Q: How does an antibody grip a surface where charged side chains surround aromatic and aliphatic patches? That is the problem posed by the Gnk2-homologous domain of Arabidopsis thaliana putative cysteine-rich repeat secretory protein 37.

The target is: YLNHKCLVSQGKYRPGDKYEDNLNFLTREVLSYNFPTGFIHISYGEAPSFVAIILQCRGDSYDSKCLSCYATALSGLRRRCQRNKGRVIWYDQCFLFINSIRS

The starting Fv is: VH: QVQLVQSGAEVKKPGASVKVSCKASGYVFTDDQFHWVRQAPGQGLEWMGRIVMGYDLIKYAPRLQDRVTMTRDTSTSTVYMELSSLRSEDTAVYYCAREFYEDDKNRDVWGQGTTVTVSS VL: DVVMTQSPLSLPVTLGQPASISCKSSQSLEDDNGNIYLNWFQQRPGQSPRRLIYKASNRDSGVPDRFSGSGSGTDFTLKISRVEAEDVGVYYCMQDFQTVHTFGQGTRLEIK

Here is the predicted structure of the unmutated complex.
């Protein structure tokens, strides 16, 4: 663990709402990916329930190492940024950004 | 009322391909998910894959991934499933199913099914 | 792939009596947030499937309250409190915990 940030300006979601369903769908979708480059950027949903995920693993962290860091990052964000729509966390092996705003 | 209308029955020879269409009536959102499920005669349901209308989020069942292709046309609210290198075991009813939200409630709607018969 | 095992495969029931269908998964269908990714489908004779239950216990819109789902982890149950003639058909459990979805083999409900 290096650092995290909860993006308060993006607001929070409520348990059981469509945003949470979209987040859960997309976070599980990432688990089905191969990470040969250690990078993924996927998005899903429509405002106000839009979710985007950016995962960047270190160049020497691929496949199972990248997936392991991703799982750790998700758990870390749950503990540190409870229900914030926008949140980011940094570990030695990966960076995870969850965003509710289209770029 | 949302309805899914699938293309008509097909008879194919082994080694051919089939492309089944599934058209949604009414407005379809970019995050709507479309699943393809088949059912061989007298058998249970087999999930083939899922395509999202407005996102590059496509997944195939591993047993079929070398032979199945799913595409969509957002302008006509239509999804397609193409199965190549047909075998007699591919004889089945092919269903499309739409998963979407209406008033923040998850909904599930199925097409009428398309019978594909593979015979020599 | 997650294997879904149903029992019984054939279920004769007297009209007005309860029915119970079991589904077991080869791994837990529960995520770290407590969401459960188990669904129940009904297929009446000659018809397309229809979802009855999602997230193990939530009835879909328009599904009669005589249908209920329960369970957690790897063990799930669909109950019909009073079987009606229109309930004849095949019932499938399905997991959507993984991106690759899998169905149980089905339970045929018949009126005896």
């Amino acid at each position: 663990y290096l650092n995290h940030k909860c993006l308060v300006s993006q607001g929070k979601y409520r348990p059981g709402d469509k945003y949470e369903d979209n987040l859960n769908f997309l976070t599980r979708e990432v688990l089905s990916y191969n990470f040969p480059t250690g990078f993924i950027h996927i998005s899903y949903g429509e405002a106000p329930s839009f979710v985007a995920i950016i995962l960047q693993c270190r160049g020497d962290s691929y496949d199972s190492k990248c997936l392991s860091c991703y799982a750790t990052a998700l758990s870390g964000l749950r503990r540190r940024c409870q229900r914030n729509k926008g949140r980011v966390i940094w570990y030695d092996q990966c960076f995870l950004f969850i965003n509710s705003i289209r770029s | 009322q949302v309805q899914l209308v699938q293309s008509g029955a097909e008879v194919k020879k082994p080694g051919a391909s089939v492309k089944v269409s599934c058209k949604a009536s009414g407005y379809v959102f970019t995050d709507d998910q479309f699943h393809w499920v088949r059912q061989a005669p007298g058998q249970g349901l087999e999930w083939m894959g899922r395509i999202v209308m407005g996102y590059d989020l496509i997944k195939y069942a591993p047993r079929l991934q070398d032979r199945v292709t799913m595409t969509r046309d957002t302008s006509t609210s239509t999804v397609y499933m193409e199965l190549s290198s047909l075998r007699s075991e591919d004889t089945a009813v092919y269903y499309c199913a739409r998963e979407f939200y209406e008033d923040d409630k998850n909904r599930d709607v199925w097409g009428q099914g398309t019978t594909v018969t593979v015979s020599s | 792939d997650v294997v879904m095992t149903q029992s019984p495969l054939s279920l004769p029931v007297t009209l007005g009596q309860p029915a119970s269908i079991s589904c077991k998964s080869s791994q837990s269908l529960e995520d770290d947030n407590g969401n459960i990714y188990l669904n129940w489908f009904q297929q009446r004779p000659g018809q397309s499937p229809r979802r009855l239950i999602y997230k193990a216990s939530n009835r879909d819109s328009g599904v009669p309250d005589r249908f209920s789902g329960s369970g957690s982890g790897t063990d799930f149950t669909l109950k019909i409190s009073r079987v009606e003639a229109e309930d004849v058909g095949v019932y499938y459990c399905m997991q959507d915990f993984q991106t690759v979805h899998t169905f149980g083999q089905g339970t045929r409900l018949e009126i005896k």

A: It has to balance polar pairing with nonpolar packing. All structures and binding effects here are computed estimates, untested by experiment. Numbering is sequential along each chain; HC and LC mark the antibody's heavy and light chains, and unprefixed residues are the target's.

Q: What comes of the first round, HC Y55F with LC D32F?

A: HC Y55 lies against S43 and Y44 and hydrogen-bonds to R102 and the G45 backbone, while LC D32 forms a salt bridge with R78. Predicted binding is stronger, and both replacements stay. HC F55 covers S43 through G45, and LC F32 rests on R78. Ring packing may outweigh the lost polar bonds, though neither replacement is isolated.

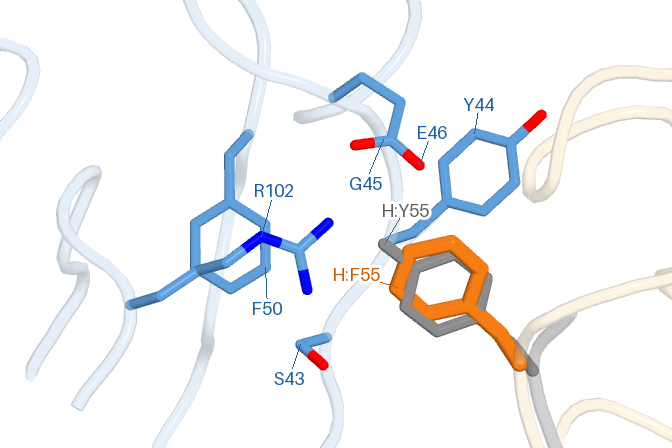
HC Y55F beside S43, Y44, G45 and R102, with the old side chain gray, the new orange and target residues blue. Dashes in these pictures mark polar contacts in a single prediction; some don't hold up in repeat predictions, and the text doesn't count them.

Q: What about HC D31L with LC Y37D?

A: HC D31 pairs with K18 and touches Y44 and G45; LC Y37 hydrogen-bonds to R28. The variant ranks level with the best design so far and is set aside. The pose shifts, with leucine reaching E46 and the new aspartate pairing with R28. One salt bridge may offset the loss of another.

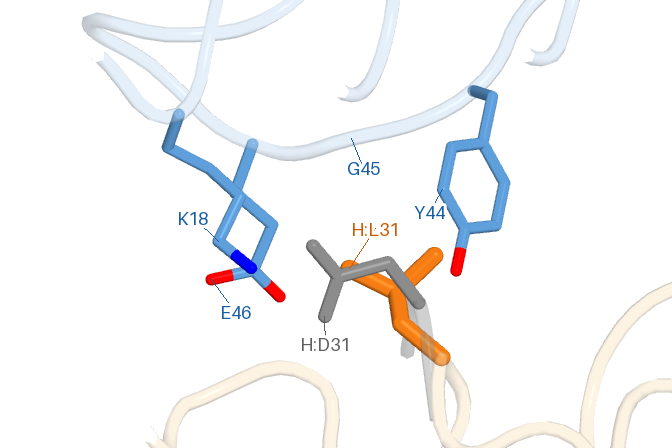
HC D31L near K18, Y44, G45 and E46.

Q: And HC Y101W with LC T99A?

A: HC Y101 contacts K18 and D21, while LC T99 hydrogen-bonds to E29 and touches S32. Predicted affinity increases, so both carry forward. Tryptophan keeps the tyrosine's partners, alanine only grazes the target, and LC N33 gains a bond to R78. The broader ring may cover the charged side chains better, but the credit belongs to the pair.

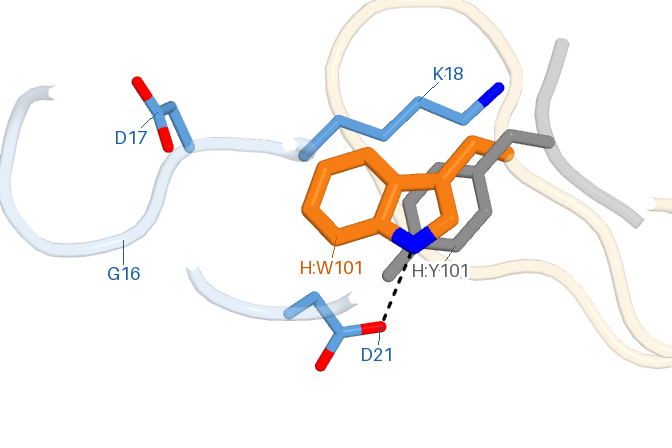
HC Y101W near D17, K18 and D21.

Q: How do LC D31N, F97Y, V100P and H101Y fare together?

A: LC D31 skims N24, LC F97 makes a backbone hydrogen bond with R28, and the other two lack stable contacts. The combination ranks higher and becomes the best design so far. LC N31 hydrogen-bonds to N24, and LC Y97 adds packing against R28 and L31, plausibly improving the fit along this helix. LC P100 and LC Y101 make little or no contact, so any contribution is probably indirect.

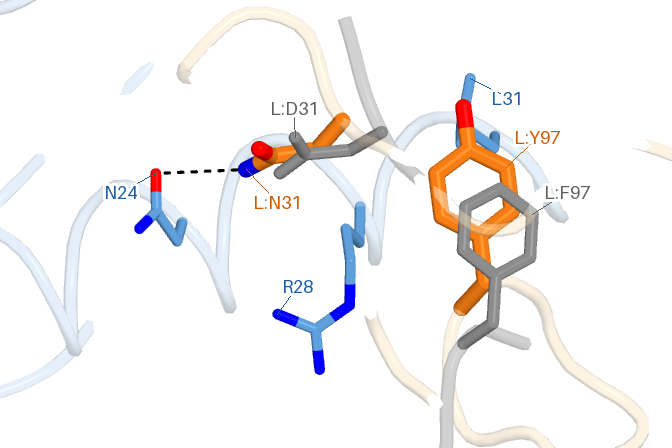
LC F97Y and LC D31N with N24, R28 and L31.

Q: What happens with HC T30S and LC Q98I?

A: HC T30 hydrogen-bonds to E46, and LC Q98 to the L31 backbone. Predicted binding is essentially unchanged, and neither is kept. Serine preserves the E46 bond, while isoleucine lies against L31 without bonding, suggesting that backbone bond is dispensable.

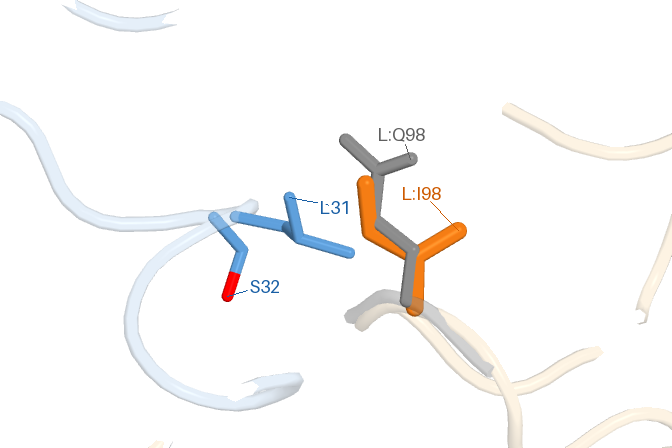
LC Q98I beside L31 and S32.

Q: And HC F55T with LC N33I?

A: HC F55 covers S43 through G45, and LC N33 hydrogen-bonds to N24. Predicted affinity decreases, so the pair is dropped. Threonine loses steady contact, and isoleucine trades its bond for contact with charged E20 and R78. Either loss could be responsible.

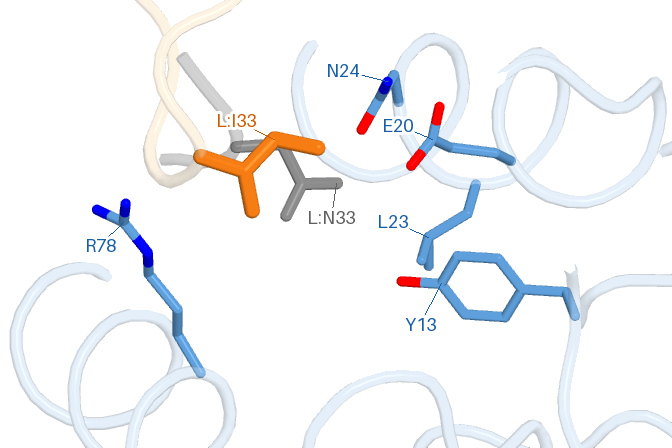
LC N33I among E20, N24 and R78.

Q: What of a round combining HC R50N, HC L57I, LC N33D and LC Y97F?

A: HC R50 touches F25 and pairs with E29; HC L57 nestles among F25, L26, I42 and Y44. LC N33 bonds to N24, and LC Y97 contacts R28 and L31. This design ranks far lower and is discarded. HC N50 disengages, HC I57 loses L26 and I42, and LC F97 loses R28, although LC D33 retains N24. The missing salt bridge and thinner packing are likely costs.

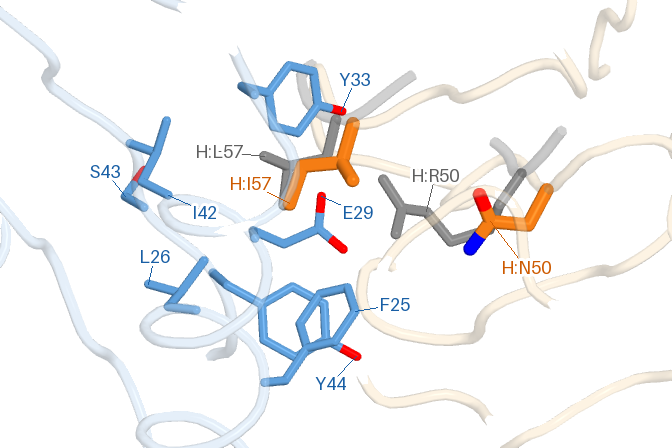
HC L57I and HC R50N near F25, L26, E29, I42 and Y44.

Q: How about HC W101Y with LC Y97S?

A: HC W101 spans D17, K18 and D21, while LC Y97 leans on R28 and L31. The variant is predicted to bind more weakly and is not adopted. Tyrosine misses D17, serine hardly reaches R28, and neighboring LC Q98 lets go of L31. The smaller side chains probably cover too little surface.

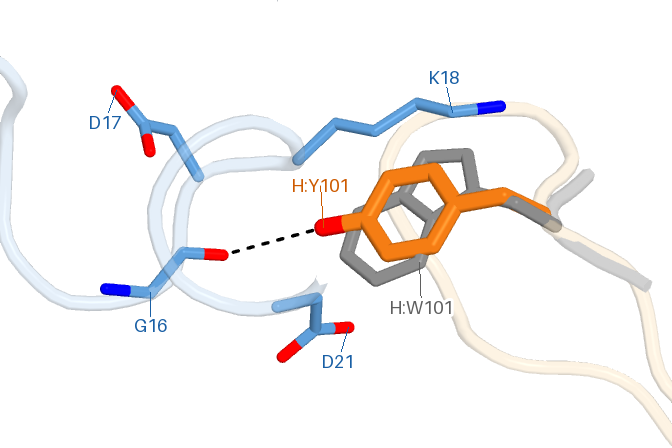
HC W101Y beside D17, K18 and D21.

Q: What if HC F55Y, HC W101Y, LC F32D and LC A99T restore starting residues?

A: HC F55 covers S43 through G45, and HC W101 spans D17, K18 and D21. LC F32 by now touches L23, T27, L74 and R78, while LC A99 brushes S32. Predicted binding is weaker, so none is restored. Hydrogen bonds form to G45, R102, D21 and S32, and the R78 salt bridge returns, but they apparently cannot repay the lost packing.

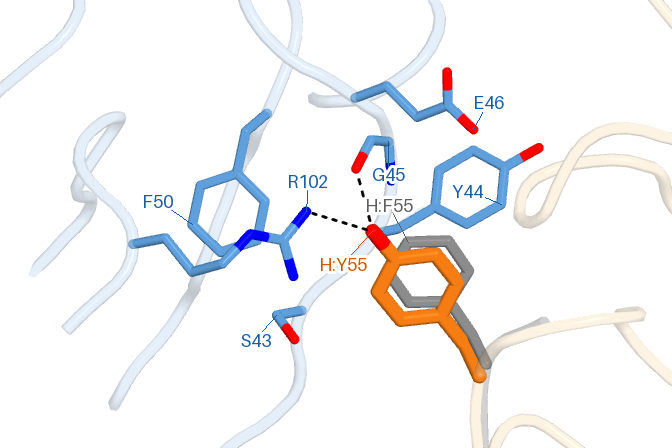
HC F55Y near S43, Y44, G45 and R102.

Q: And HC F55M, HC L57I, LC N33D and LC Y37R?

A: The HC pair packs around Y44, both LC residues bond to N24, and LC Y37 also rests on R28. The set ranks lower and is left behind. HC M55 loses S43, and HC I57 again loses L26 and I42. LC D33 approaches E20, while LC R37 pairs with D21 but sits near R28. Reduced packing and like-charge repulsion may both count.

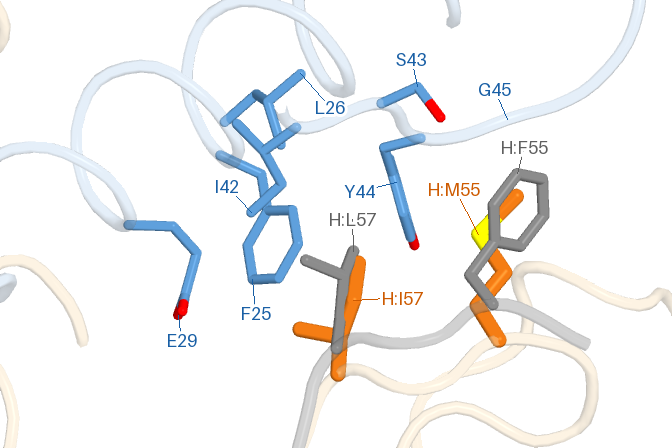
HC L57I and HC F55M with L26, I42, S43 and Y44.

Q: What do HC F29A and LC N35I do?

A: HC F29 has no lasting target contact, and LC N35 hydrogen-bonds to N24. Predicted affinity holds about steady, and neither is retained. Isoleucine only brushes N24, whose other partners may suffice.

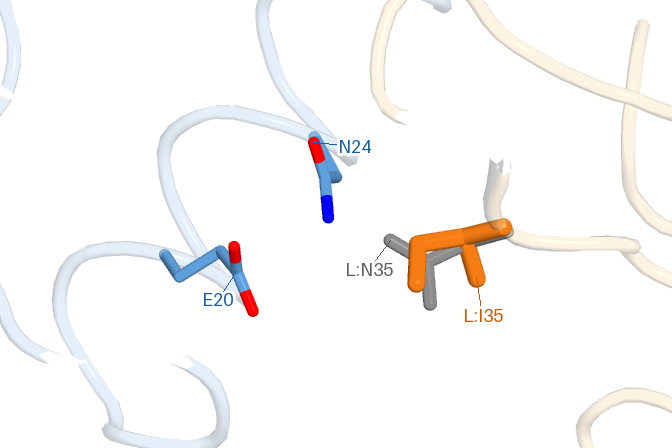
LC N35I near E20 and N24.

Q: And LC N35I alongside HC T30S?

A: The original residues bond to N24 and E46, respectively. The ranking again hardly moves, leaving the best design so far in place. Serine's hydroxyl seems to serve as well as threonine's, and the lost N24 bond again looks expendable.

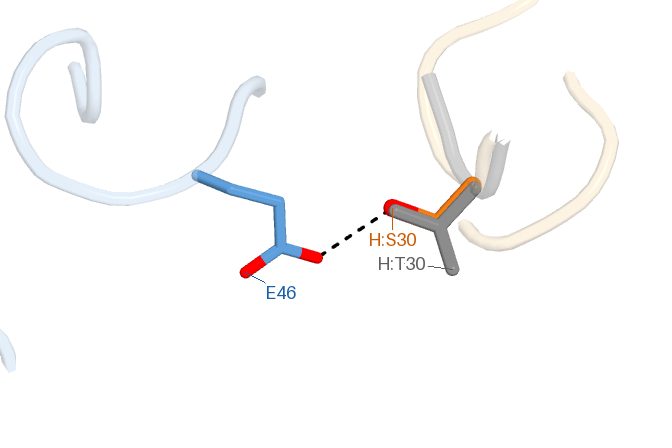
HC T30S beside E46.

Q: What follows from HC V52L with HC K59Q?

A: HC V52 touches Y44, while HC K59 pairs with E29, bonds to S32 and lies against Y33. Predicted affinity decreases sharply, and both are rejected. Glutamine offers only a hydrogen bond to E29. Leucine still touches Y44, but HC Q33 loses its bond there. Lost charge, crowding or both could explain it.

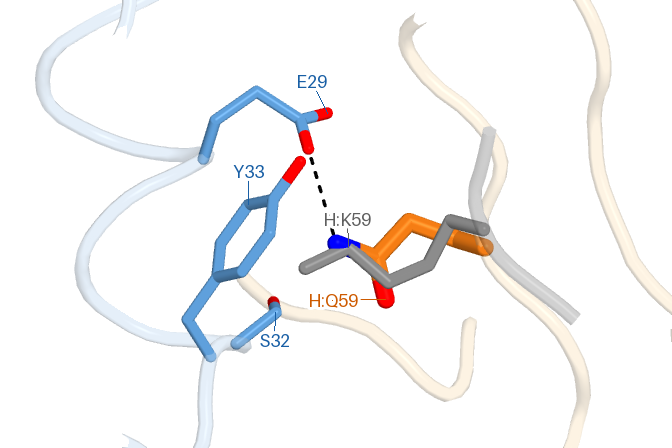
HC K59Q with E29, S32 and Y33.

Q: How does LC F32L with LC N33R compare?

A: LC F32 contacts L23, T27, L74 and R78, and LC N33 bonds to N24. Predicted binding is much weaker, so neither stays. Leucine reaches only L74 and S75. Arginine bonds to the Q82 backbone but lies near R78 and R87, probably adding repulsion to poorer packing.

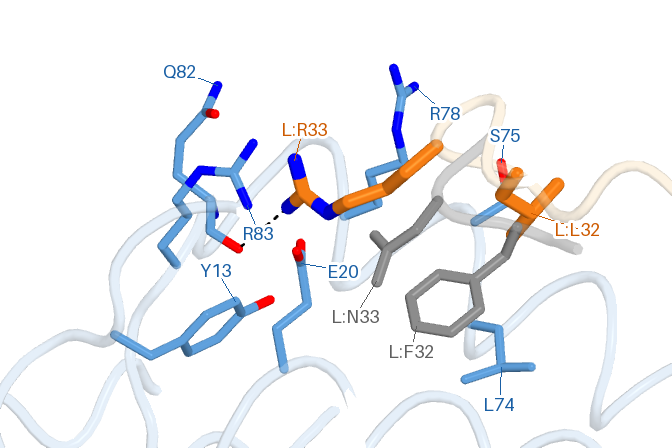
LC N33R and LC F32L near L74, S75, R78 and Q82.

Q: And LC F32Y with LC Q98I?

A: LC F32 occupies that same patch, and LC Q98 bonds to the L31 backbone. The pair is predicted to bind about as tightly and is not taken up. Tyrosine keeps T27, L74 and R78, while isoleucine touches L31 and S32. Either aromatic ring appears to fit.

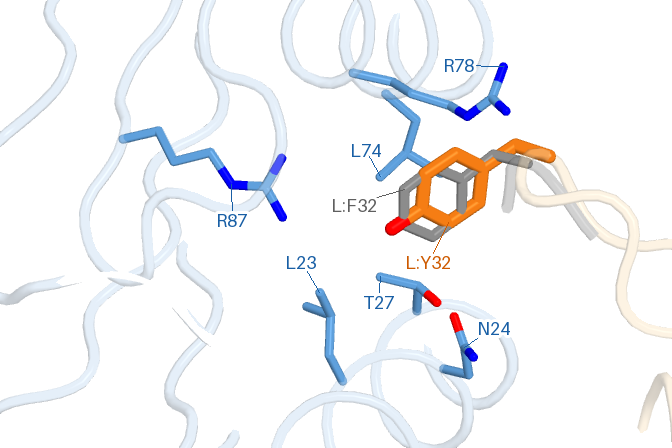
LC F32Y among L23, T27, L74 and R78.

Q: Which design is best overall?

A: It carries HC Y55F and Y101W, plus LC D31N, D32F, F97Y, T99A, V100P and H101Y. It ranks far higher than the start, with a confidently modeled interface.

Its sequence is: VH: QVQLVQSGAEVKKPGASVKVSCKASGYVFTDDQFHWVRQAPGQGLEWMGRIVMGFDLIKYAPRLQDRVTMTRDTSTSTVYMELSSLRSEDTAVYYCAREFWEDDKNRDVWGQGTTVTVSS VL: DVVMTQSPLSLPVTLGQPASISCKSSQSLENFNGNIYLNWFQQRPGQSPRRLIYKASNRDSGVPDRFSGSGSGTDFTLKISRVEAEDVGVYYCMQDYQAPYTFGQGTRLEIK

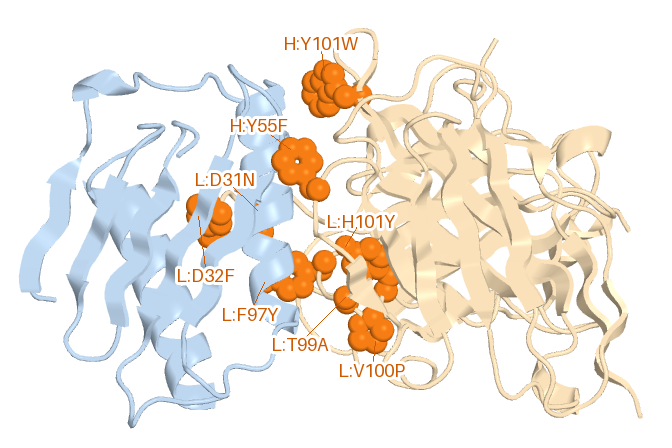
The final complex, with the target pale blue, the antibody pale orange and changed side chains as orange spheres.

Q: What does this target want from a binder?

A: The predictions favor aromatic cover: phenylalanine at HC 55 over S43 through G45, tryptophan at HC 101 across K18 and D21, phenylalanine or tyrosine at LC 32 by L74 and R78, and tyrosine at LC 97 against R28 and L31. They also favor leucine at HC 57 in the patch around F25, positive charges at HC 50 and HC 59 facing E29, and neutral amides at LC 31 and LC 33 beside N24.

They disfavor shrinking those rings, removing E29's positive partners and placing like charges near E20, R28 or R78. Because the replacements come in groups, each single-position preference remains an inference.